An arginine midway along the DUF4890 domain-containing protein from Flavobacterium meets aromatic, polar and acidic side chains of a 68-residue minibinder all at once. That protein is our target. The structures and binding effects described here may be plausible, but all are computed rather than measured.

Target sequence: MKKMFVFAVLMIGMASFAQEKPVVKKMDRTKMERLTPEQRNEQHLKKLTTDLGLNESQQKQMAALLSEQSAKREAKKAEREKLMQAKRTERNEEMKAFDTKVKAILTPDQSKKWDEMKAEKREKGKEKVQERRKRAEKK

Starting binder: MEERIYNLAIEEAELFDEDELFIANATIEEYRKTDFSEVEDEMEAHLLVDEIMDDASEFVDEFYASLQ

Modelled complex:
Amino acid sequence: MKKMFVFAVLMIGMASFAQEKPVVKKMDRTKMERLTPEQRNEQHLKKLTTDLGLNESQQKQMAALLSEQSAKREAKKAEREKLMQAKRTERNEEMKAFDTKVKAILTPDQSKKWDEMKAEKREKGKEKVQERRKRAEKK
Amino acid sequence: MEERIYNLAIEEAELFDEDELFIANATIEEYRKTDFSEVEDEMEAHLLVDEIMDDASEFVDEFYASLQ
């Protein structure tokens, strides 16, 4: 039962994301200014005020709630980004350790060629990543 | 290599809070539809995992922004 609800929520979220492809394209990361959390809160408050007929006291209380919720979300984002960066550093260190072991087997000329081969593969990998990201943004 | 990319992404998704995890996993599942069979280089695989996780993180942010 609970697994089916989670699966159904994921399917709905994926469908919303697919329906949001035009919206995601409107949010083109290369051309679009992102609203700050404060700007989003102001727009949200204006909409709630209109839709619910909020008086000034209710607007003030709602603004405080939106600010608190926004601050919690920003803190989660910052922590997530910190942990993701630490993981990337960890992976880079593992790759450097492997490179050191390989070069310990090689002559200087072979090591130079090894470095050239890695640079070529890295450049091709960057191209694939950029191409994939551009495809996702334009869908 | 495709399974390795997927397994690395799923493992890293544990960095997301529980209320974000279903969104992150949904993003990662979309990348299972992508053909990564030509990926043979470990560095390229890690770059793709980094891209997938960036996308998942941004989707989490967009999801909660849209609920407002």

The arginine is R80, part of a mostly helical site rich in positive charge, which faces an acidic three-helix binder. Each mutant builds on the best design so far, called the parent sequence. Edited residues belong to the binder, and the partners they touch belong to the target.

The first mutant is Y31->F/S57->E. Y31 in helix 2 rests against R132, while S57 in helix 3 hydrogen-bonds to R80 and touches M84. The pair is predicted to impair binding. No reliable pose emerges, so we cannot tell whether either lost hydroxyl matters.

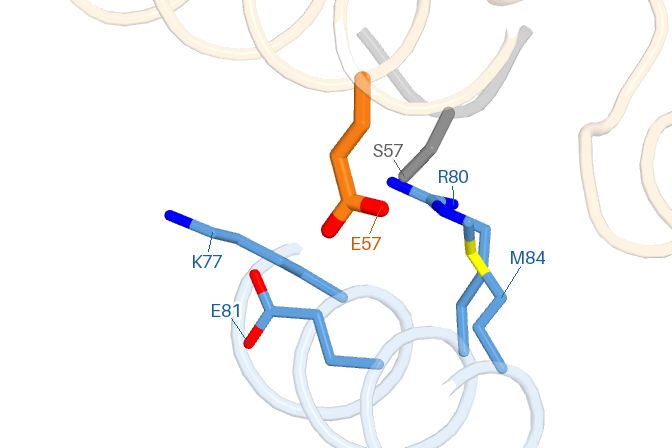
S57->E near target K77, R80, E81 and M84, with the old side chain gray, the new one orange and target residues blue. Only one of the repeated predictions is pictured each time, with dashes for its possible hydrogen bonds; only those that persist from model to model count as bonds in the text.

E20->I/H46->N/S57->G changes that serine again, along with E20, which forms salt bridges with R73 and R80, and H46, which lies against R91 and M95. This is predicted to destabilize the complex severely, leaving the pose uncertain. Lost charge pairing and a helix-loosening glycine are both possible causes.

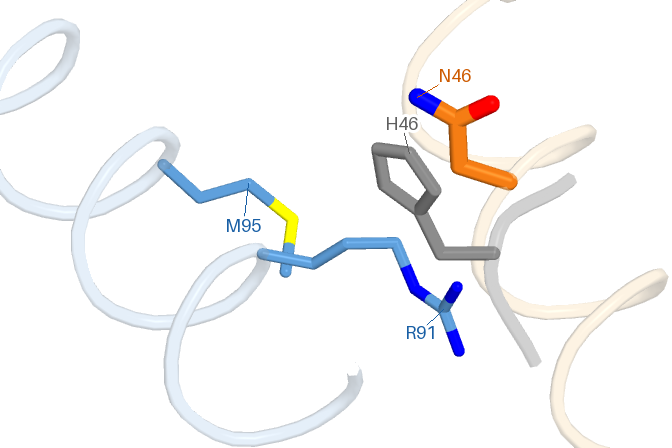
H46->N overlaid on the parent pose, beside target R91 and M95.

In E20->R/E30->M/F59->I, only E20 starts with steady target contacts. The mutant is predicted to impair binding greatly. It has no dependable pose, though an arginine facing R73 and R80 would probably be repelled.

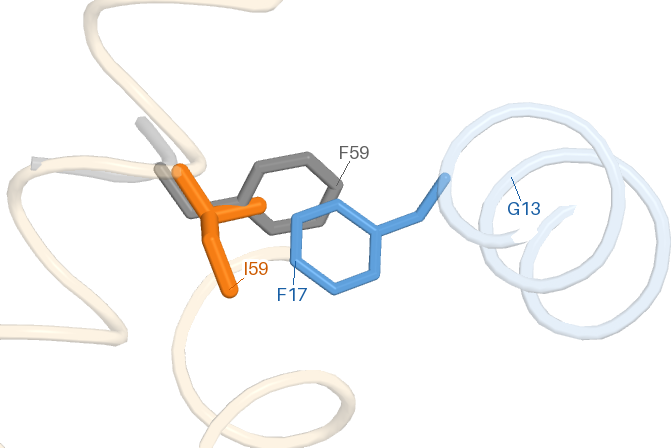
F59->I overlaid on the parent pose, with target G13 and F17.

F16->L/Y31->F alters two aromatics, the loop residue F16 on R80 and Y31 on R132. The edits are predicted to destabilize the complex, and the binder's placement becomes unclear. Leucine may be a poor substitute for a flat ring against arginine.

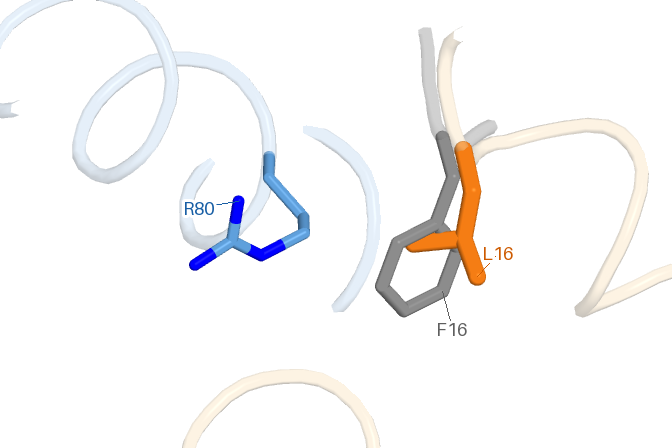
F16->L overlaid on the parent pose, next to target R80.

Next is E12->D/H46->W/E62->D. E12 in helix 1 touches K87 and pairs with R91, H46 meets R91 and M95, and E62 grazes M27 and R34. Predicted binding is essentially unchanged, so the parent sequence stays. W46 keeps the histidine's partners, D12 adds a salt bridge to K87, and D62 touches M32 and pairs with R34. Extra contacts need not bring a net gain.

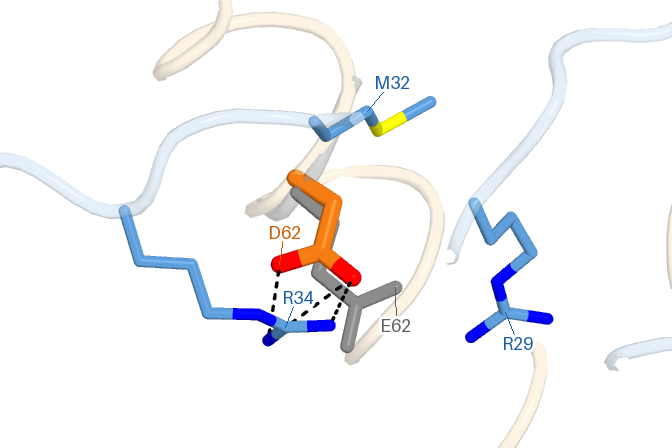
E62->D near target R29, M32 and R34, with the old binder overlaid on the new pose.

F16->E/E20->D/E44->R edits two partners of R80, plus E44, which touches G125 and pairs with K128. The combination is predicted to impair binding sharply. With no trustworthy pose, the missing ring and a positive charge beside K128 are only suspects.

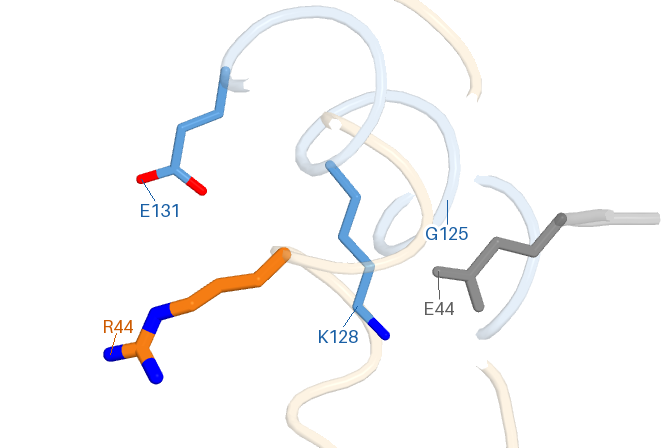
E44->R overlaid on the parent pose, with target G125, K128 and E131.

In E11->D/M43->E, the original E11 only brushes K87, and M43, early in helix 3, leans on M95 and R122. This mutant is predicted to stabilize the complex and becomes the parent sequence. D11 forms a salt bridge with K87, while E43 keeps methionine's packing and adds one with R122. Either new charge pair could explain the gain.

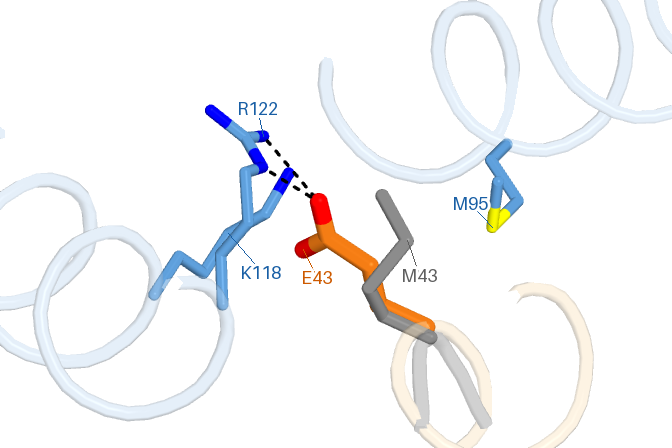
M43->E among target M95, K118 and R122.

D11->W/E51->N replaces the new aspartate and E51, which sits against V129 and pairs with R133. The change is predicted to impair binding. W11 finds no steady partner and N51 retains only V129, so the lost salt bridges are the likely cost.

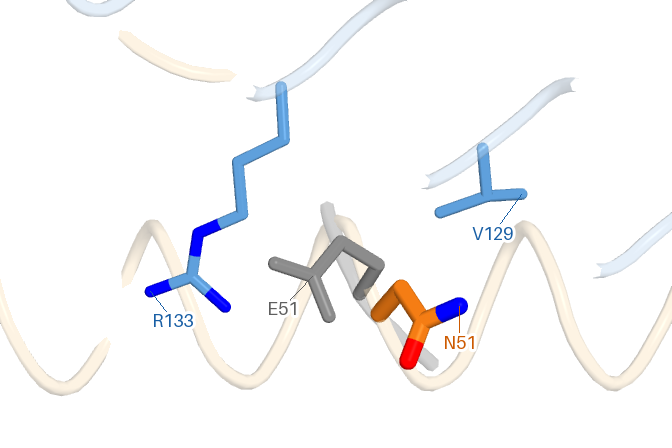
E51->N beside target V129 and R133.

F16->I/Q68->S swaps the ring on R80 and the terminal glutamine that hydrogen-bonds to H44. Together they are predicted to destabilize the complex. Both replacements still touch their partners, but the hydrogen bond and the aromatic face are gone, suggesting that contact alone is not enough.

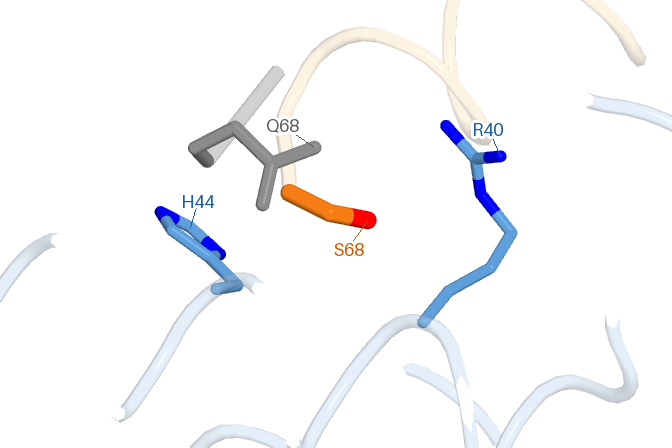
Q68->S near target R40 and H44.

V39->W/Y64->G enlarges a loop residue with no steady partner and removes the helix 3 ring lying on R73. It is predicted to impair binding severely. W39 reaches G125 and K128, but G64 hardly meets R73. Binder D19 also loses its bridges to R73 and K76, and E20 its bridge to R73. Glycine may cost both packing and helix stability.

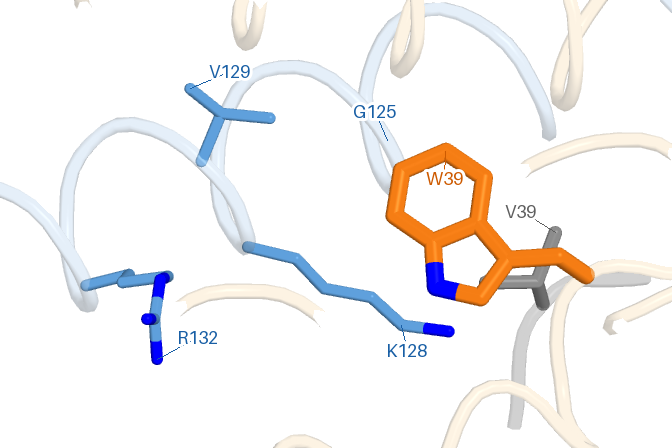
V39->W with target G125, K128, V129 and R132.

With E30->Q/V60->F, the starting points are a glutamate lacking steady contacts and a valine against R80. The pair is predicted to destabilize the complex greatly. No pose is reliable, but phenylalanine might crowd the space around R80.

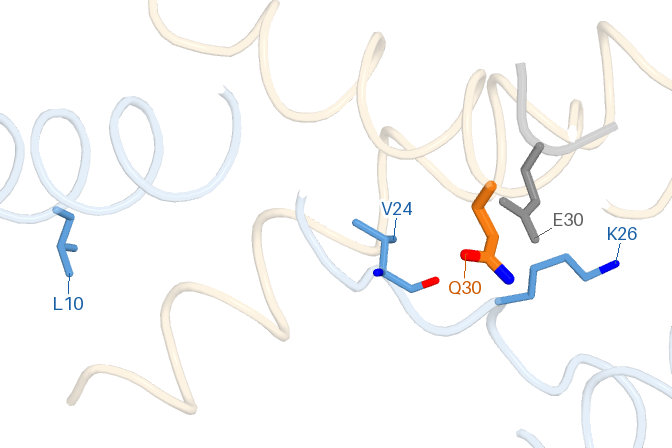
E30->Q near target L10, V24 and K26.

F59->K/L67->Q makes two helix 3 positions polar. F59 touches V24, and L67 has no regular partner. The predicted effect on binding is about neutral, and the edits are not kept. Neither new residue holds a target contact, while binder F16 and M53 gain M84. The same D19 and E20 bridges vanish as with V39->W/Y64->G, so their loss alone probably does not explain that earlier result.

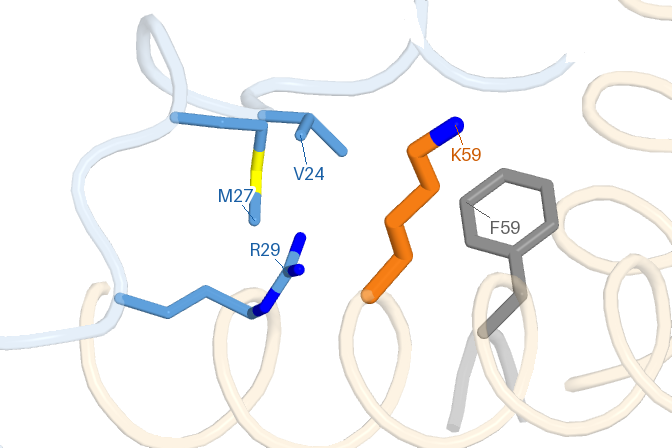
F59->K near target V24, M27 and R29.

H46->F/D50->N/D61->E runs along helix 3. H46 currently hydrogen-bonds to R91 and touches M95, D50 pairs with R88 and R91, and D61 pairs with K77 and R80 close to the target's E81. The trio is predicted to improve binding and is carried forward. F46 lies against R91 and M95, and N50 trades salt bridges for hydrogen bonds to the same arginines. E61 bridges R73 and R80, though it now sits near the target's E74. A nonpolar ring plausibly suits methionine and the arginine stem, but no edit is tested alone.

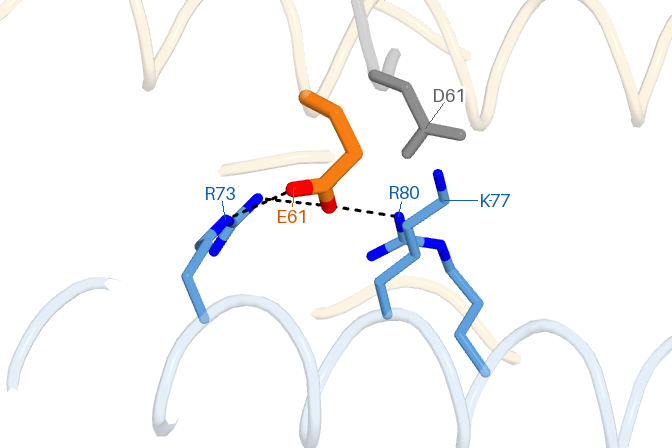
D61->E among target R73, K77 and R80.

F16->L/E38->H changes the ring now touching R80 and M84, and a helix 2 glutamate that pairs with R132 and R135 and makes a backbone hydrogen bond with K128. Binding is predicted to be greatly impaired, and the pose is unresolved. Mostly neutral histidine probably cannot replace those salt bridges, and losing the ring may add to the damage.

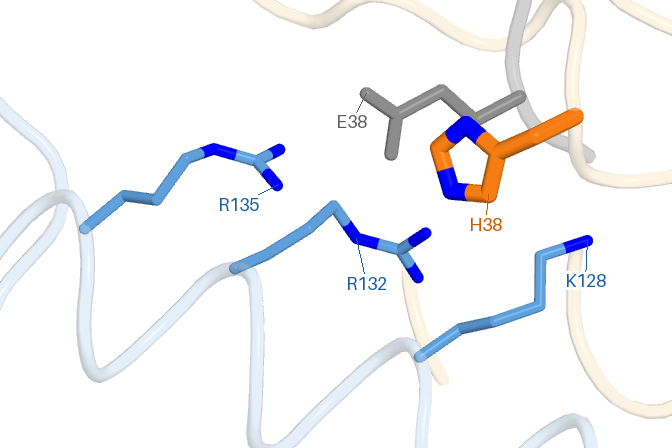
E38->H overlaid on the parent pose, with target K128, R132 and R135.

In E12->K/A26->D, the glutamate bridges R88 and R91 while touching M84 and K87, and the alanine sits against V24. The mutant is predicted to destabilize the complex markedly. No convincing pose remains, but lysine among arginines and aspartate against valine both look unfavorable.

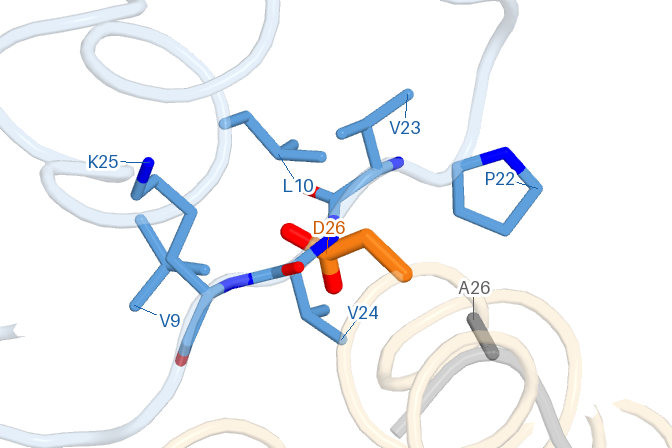
A26->D overlaid on the parent pose, with target V9, L10, P22, V23, V24 and K25.

R4->Y/D35->A removes two charges. R4 in helix 1 has no steady partner, whereas D35 in helix 2 pairs with K26 and R132. The edits are predicted to improve binding and join the parent sequence. Y4 makes no lasting contact and A35 only skims R132, so local contacts do not explain the gain. The shifted pose may help, bringing binder L47 onto G125 and V129, and binder L48 onto R132.

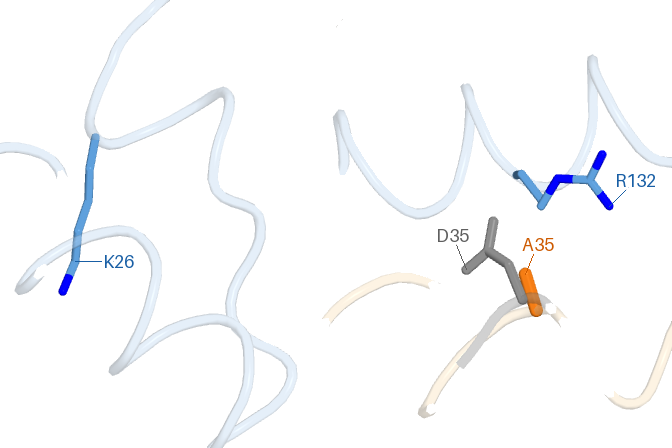
D35->A beside target K26 and R132.

L8->V/D41->N edits two marginal contacts, L8 in helix 1 near R91 and the loop residue D41 near K121. This is predicted to stabilize the complex, and both edits are kept. V8 remains peripheral, but N41 settles against K121, which also gains packing from binder E43 and a salt bridge from binder E42. A closer fit around that lysine may be the reason.

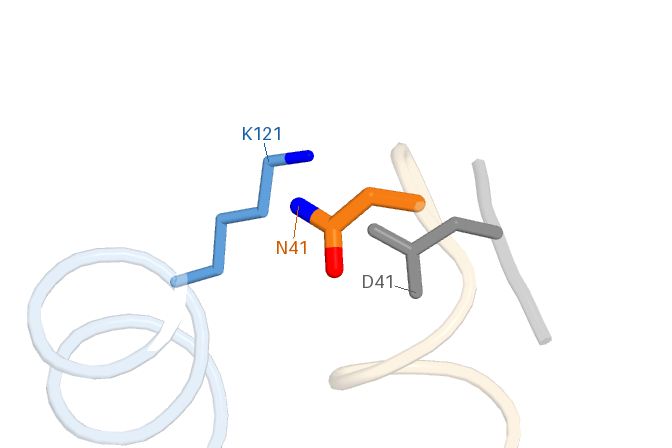
D41->N next to target K121.

That mutant is the best overall and is predicted to bind far better than the start. It carries R4->Y/L8->V/E11->D/D35->A/D41->N/M43->E/H46->F/D50->N/D61->E.

Final binder: MEEYIYNVAIDEAELFDEDELFIANATIEEYRKTAFSEVENEEEAFLLVNEIMDDASEFVEEFYASLQ

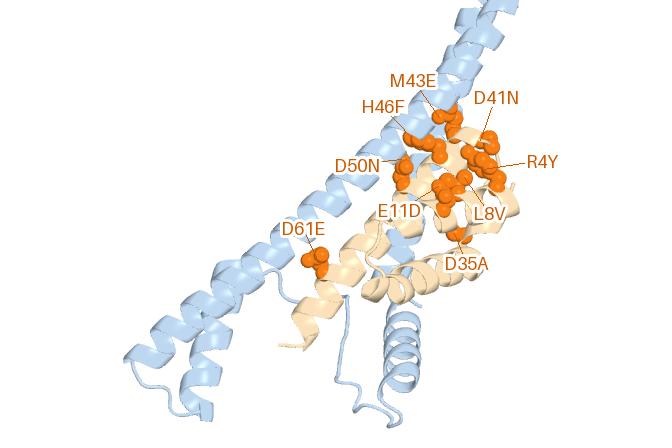
The final complex, with the target pale blue, the binder pale orange and side chains that differ from the start as orange spheres.

For this target, the predictions favor acids placed against particular basic residues. Binder E12 meets R91, E20 and E61 meet R80, E38 meets R132 and R135, and E42 through E44 engage K118, K121, R122 and K128. Neutral residues can serve too, with binder N50 hydrogen-bonding to R88 and R91, N41 against K121, and A35 against R132.

They also favor rings on arginines: binder F16 on R80, Y64 on R73, and F46 against R88, R91 and R122 as well as M95. Because the edits come in groups, the cautions are inferences. Avoid positive charge at binder positions 12, 20 and 44, loss of the acid at 38 or the rings at 16 and 64, glycine in helix 3, extra bulk at 60, and an acid at 26.